Binding a DUF4352 domain-containing protein

The surface this binder covers is mostly loops, with exposed aromatic side chains, a hydrophobic patch on adjoining strands and several charged residues. It belongs to a DUF4352 domain-containing protein from Phyllobacteriaceae, and the 74-residue minibinder meets it with helices 1, 2 and 4. All structures here are computer models, and all binding effects are predicted from them rather than measured.

Target sequence: MRIFGPAGFSSTRFFFTPGRFCRAALLALLPLTALDARAEQQLVWATGAYSFSDERGGFRITGASGIGTKEDPLVITEELNSATPVTLAIRTTRPIQPFGKAGDFANGLMYMRIDVLNNSGQAWVEFQFELQEILDQPSVFGDGLSFDQRNKTPENIWSSSYADFDRNFEPYDRLLFKNGKIDPLKTASFYFLITDYTPRWTFYLVQDPRIPSS

Starting binder: MTLKEFLKELKNAPHNERREMYNSLDAELAESFLDDFEEVIESDDYDDQQKDYLKFLRDYIEDIYEFLKEKENQ

Each mutant is built on and compared with the reference, the best design so far. Substitutions are always in the binder.

Q: Is predicted binding weaker or stronger with Y22L?

A: Much weaker. In helix 2, Y22 rests against the target's Y197 and T198. With leucine, the model finds no reliable binding arrangement, suggesting that a smaller aliphatic group cannot replace the ring.

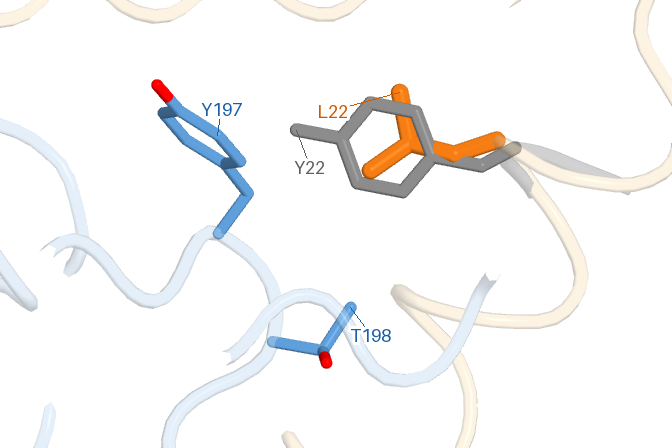
Y22L beside target Y197 and T198, with the old side chain gray, the new one orange and target residues blue. Throughout, dashed lines are the polar contacts of just the one model drawn; the text follows the consensus of the predictions, so the two can differ.

Q: Is L7Q predicted to harm binding?

A: Yes. L7 in helix 1 lies against target F99, which glutamine only grazes. Other contacts shift too, but poorer hydrophobic cover for that ring is a plausible cause.

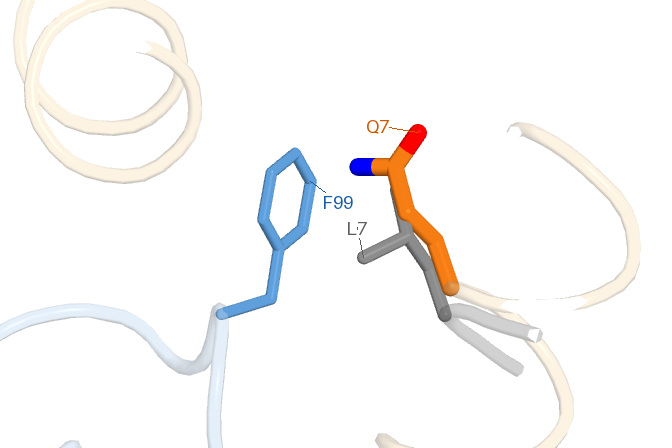
L7Q beside target F99.

Q: What is the predicted effect of F56L?

A: Neutral. At this helix 4 position, leucine loses target T153 but keeps L109, L193 and the backbone hydrogen bond to Y197. The ring appears dispensable, though a tie leaves the reference unchanged.

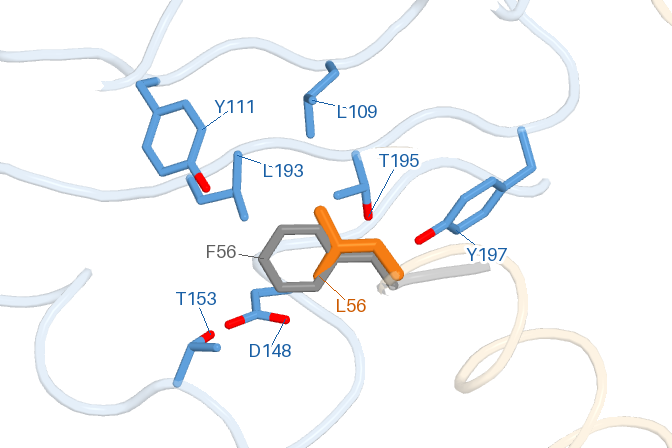
F56L among target L109, T153, L193 and Y197.

Q: Is the R18N mutant predicted to gain or lose affinity?

A: Likely neither. R18 in helix 2 touches target P98 and T198, while asparagine keeps only T198. New contacts from binder L10 and H15 may compensate.

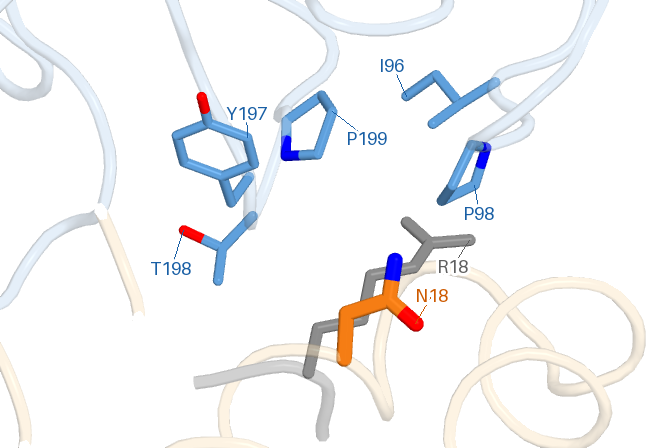
R18N near target P98 and T198.

Q: Where does L54R stand against the reference in predicted binding?

A: Far behind. L54 in helix 4 sits against target F99, and the mutant cannot be placed with confidence. A long, charged side chain probably suits this hydrophobic contact poorly.

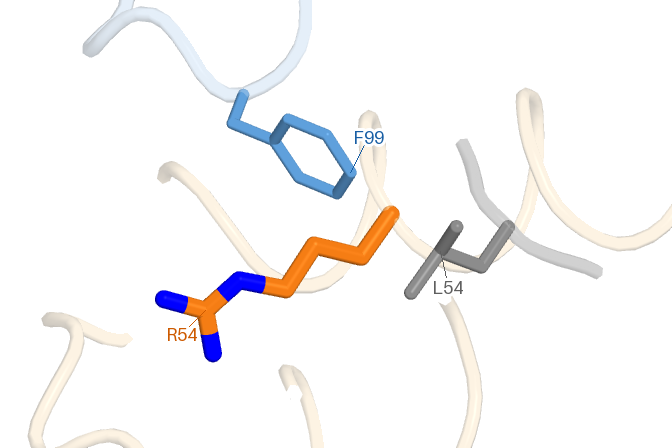
L54R beside target F99.

Q: Is the binder with D63N expected to be weaker or stronger?

A: Weaker. D63 in helix 4 forms a salt bridge with target R150, whereas asparagine touches target F141 instead. The two side chains are similar in size, so the lost charge is the likely explanation.

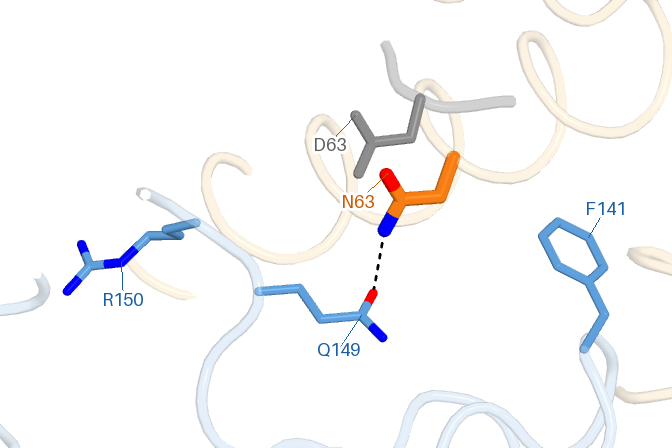
D63N with target F141 and R150.

Q: Is F56Y deleterious to modelled binding?

A: No, it is neutral. Tyrosine stays against target L109 and L193 and adds hydrogen bonds to Y111 and N156. These may only repay the cost of taking its hydroxyl out of water.

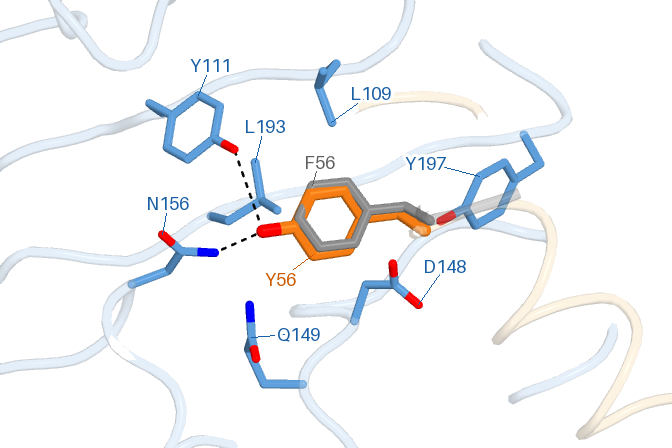
F56Y among target L109, Y111, N156 and L193.

Q: What is the computed effect of K11V on binding?

A: Neutral. Valine keeps this helix 1 position's contact with target Q97 and adds F99, while binder L10 moves off F99. The exchange seems to balance out.

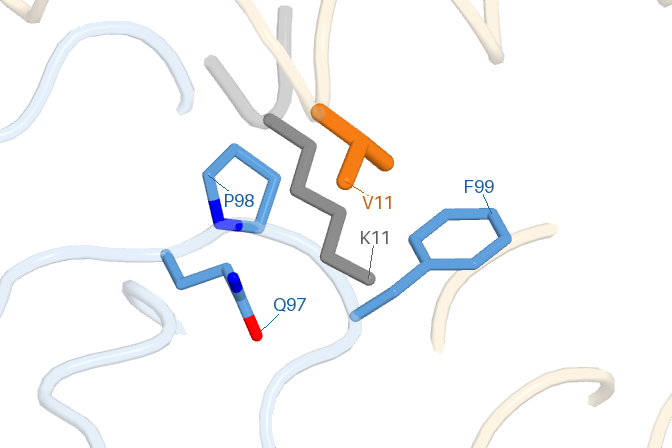
K11V beside target Q97, P98 and F99.

Q: Is the mutant with L10V, K11M and D59Q predicted to gain or lose affinity?

A: Neither; predicted affinity stays about the same. Position 10 loses target F99 as M11 reaches it. In helix 4, Q59 gives up aspartate's salt bridge to target K152 and touches Q149, so that bridge looks replaceable in this combination.

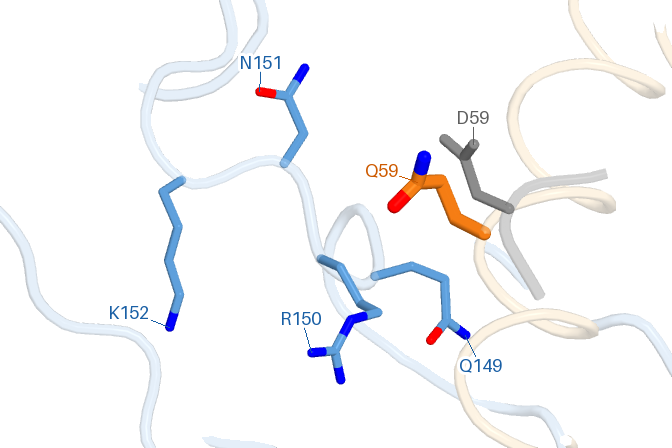
D59Q near target Q149 and K152.

Q: Where does the mutant with R18M, Y22P and Q50F stand in predicted binding?

A: Far behind the reference, with no dependable placement on the target. The original residues contact target P98, Y197, T198 and the backbone of F99. Proline removes the Y22 ring and may distort helix 2, but its share of the loss is not isolated.

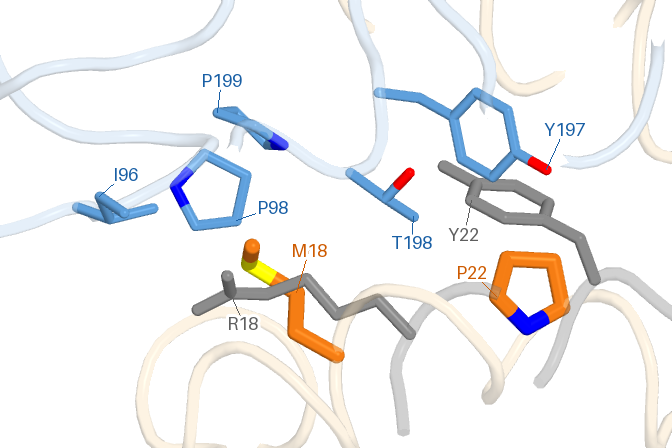
R18M and Y22P with target P98, Y197 and T198.

Q: Is modelled binding weaker or stronger with D52N, D59P and Y60Q?

A: Much weaker. Position 52 remains marginal, P59 trades the salt bridge with target K152 for contact with R150, and Q60 keeps target Y197 but loses F141. A proline within helix 4 and the missing aromatic ring could both contribute.

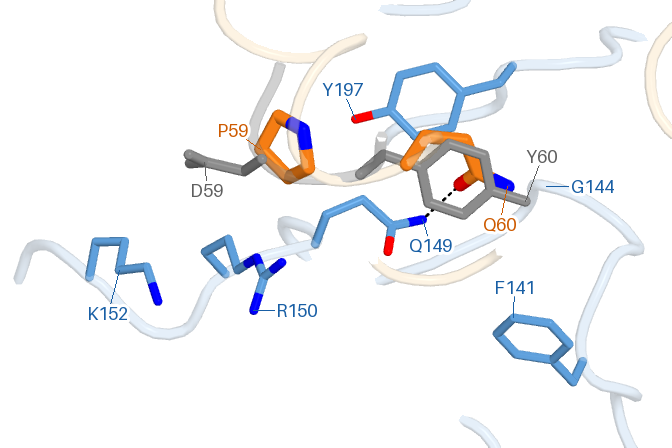
Y60Q and D59P with target F141, R150, K152 and Y197.

Q: Is D52E predicted to be deleterious?

A: No, it is advantageous, and this mutant becomes the reference. D52 in helix 4 hardly reaches target Y111, whereas glutamate lies against it and forms a hydrogen bond. The charge is unchanged, so the reach of one extra methylene group probably explains the gain.

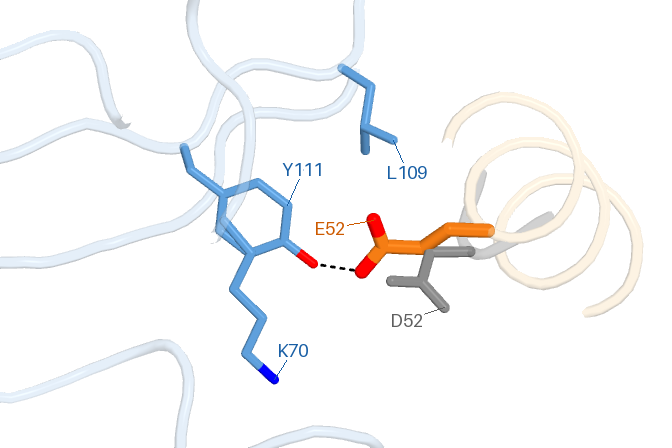
D52E near target K70, L109 and Y111.

Q: What is the predicted effect of adding L7K, Y46Q and I64R?

A: Strongly negative, and no credible complex emerges. In the reference, L7 meets target F99, I64 brushes target F141, and Y46, in a loop, has no stable partner on the target. Charges at two hydrophobic positions may upset either the interface or the binder's fold.

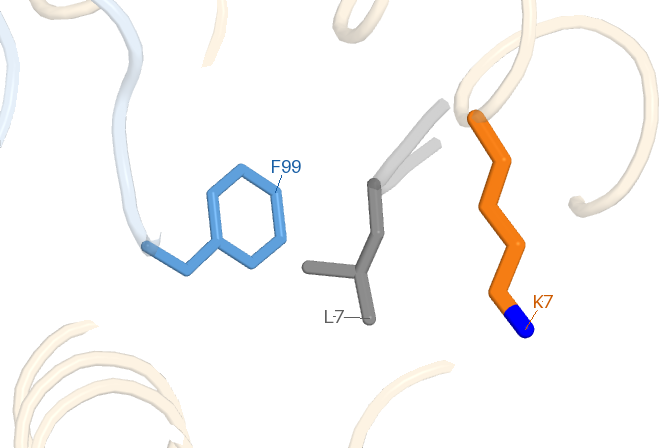
L7K beside target F99, with the mutant laid onto the reference's pose.

Q: Is the mutant with F56V, D63G and E66A expected to gain or lose affinity?

A: Likely to lose a great deal. V56 retains target L109 but loses L193. D63 and E66 both form salt bridges with target R150 in the current reference, and their replacements make no lasting contact. This fits the D63N result, although glycine may also loosen helix 4.

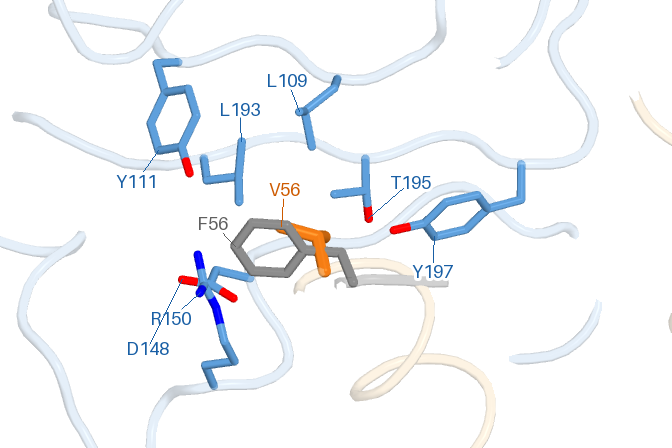
F56V among target L109, L193, T195 and Y197.

Q: Where do Q50E, K55R and D59H put the binder in predicted binding?

A: Ahead of the reference, so all three are carried forward with D52E. E50 stays against target F99 but loses the hydrogen bond to its backbone, and position 55 still has no steady contact. H59 exchanges the salt bridge to target K152 for a hydrogen bond to D148 and packing against D148, R150 and N151. Binder R19 also gains hydrogen bonds to the target's backbone. Histidine's fit against the loop may help, but no mutant tests it alone.

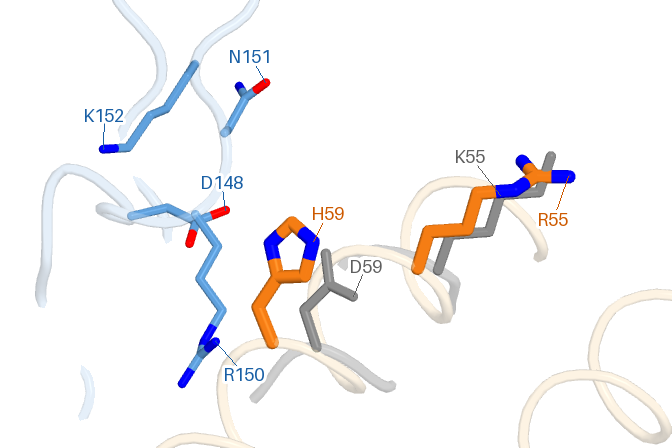
D59H and K55R with target D148, R150, N151 and K152.

Q: Is binding expected to be weaker or stronger with R19P, Y22E and E62Q?

A: Far weaker, with no trustworthy bound arrangement. In the reference, R19 forms a salt bridge with target E133 and hydrogen bonds to the backbone of G142, D143 and T198. Binder Y22 meets target Y197, and binder E62 pairs with target R150. Losing these side chains, or straining helix 2 with proline, could account for the drop.

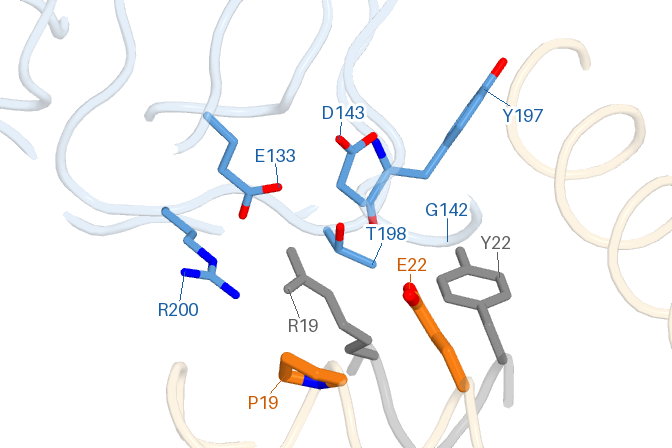
R19P and Y22E with target E133, G142, D143, Y197 and T198.

Q: Are K11E, Q49S and L57A together predicted to harm binding?

A: Yes, severely. E11 keeps lysine's contacts, but S49 loses the hydrogen bonds to the backbone of target G100 and A102, and A57 scarcely reaches target Y197. Binder D63 and E66 also lose their salt bridges to target R150. The two shortened side chains are plausible causes, though neither is tested separately.

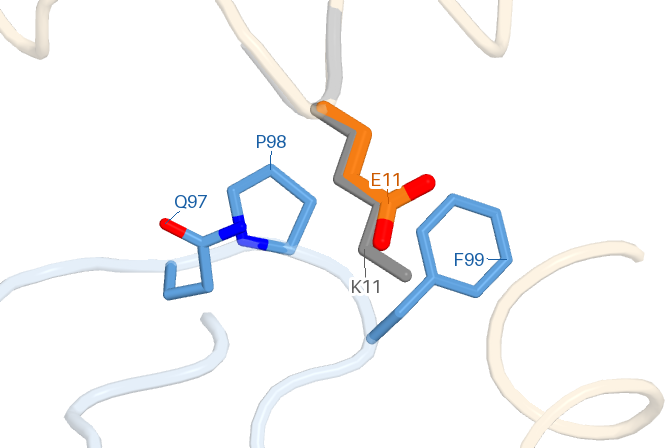
K11E beside target Q97, P98 and F99.

The best design carries Q50E, D52E, K55R and D59H. It is predicted to bind far better than the starting binder, and its interface is modelled with confidence.

Final binder: MTLKEFLKELKNAPHNERREMYNSLDAELAESFLDDFEEVIESDDYDDQEKEYLRFLRHYIEDIYEFLKEKENQ

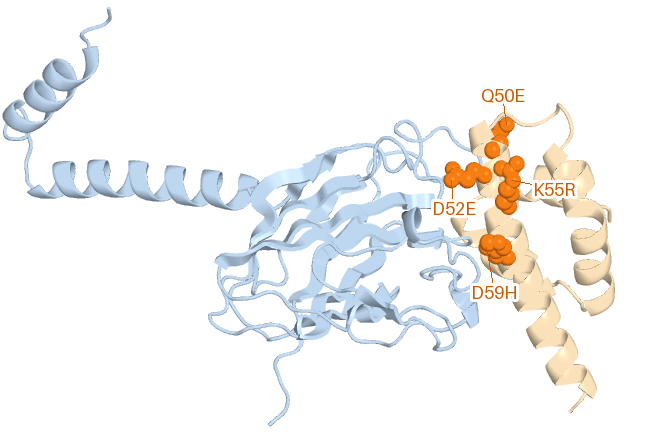
The final complex, with the target pale blue, the binder pale orange and the substituted side chains as orange spheres.

The predictions favor hydrophobic cover for the target's F99 and Y197: leucine at binder positions 7 and 54, tyrosine at 22 and, on evidence from combined substitutions, L57 and Y60. Position 56 accepts phenylalanine, leucine or tyrosine against target L109 and L193.

Around that core, they favor glutamate at 52 to reach target Y111 and an acidic residue at 63 for target R150, probably supported by binder E62 and E66. The hydrogen-bonding side chains of binder R19, Q49 and H59 also look worth keeping, though none is tested alone. The predictions disfavor polar or charged replacements for the leucines near target F99 and removal of the charge facing R150. Every mutant with proline or glycine introduced into an interface helix also fares poorly, always alongside other substitutions.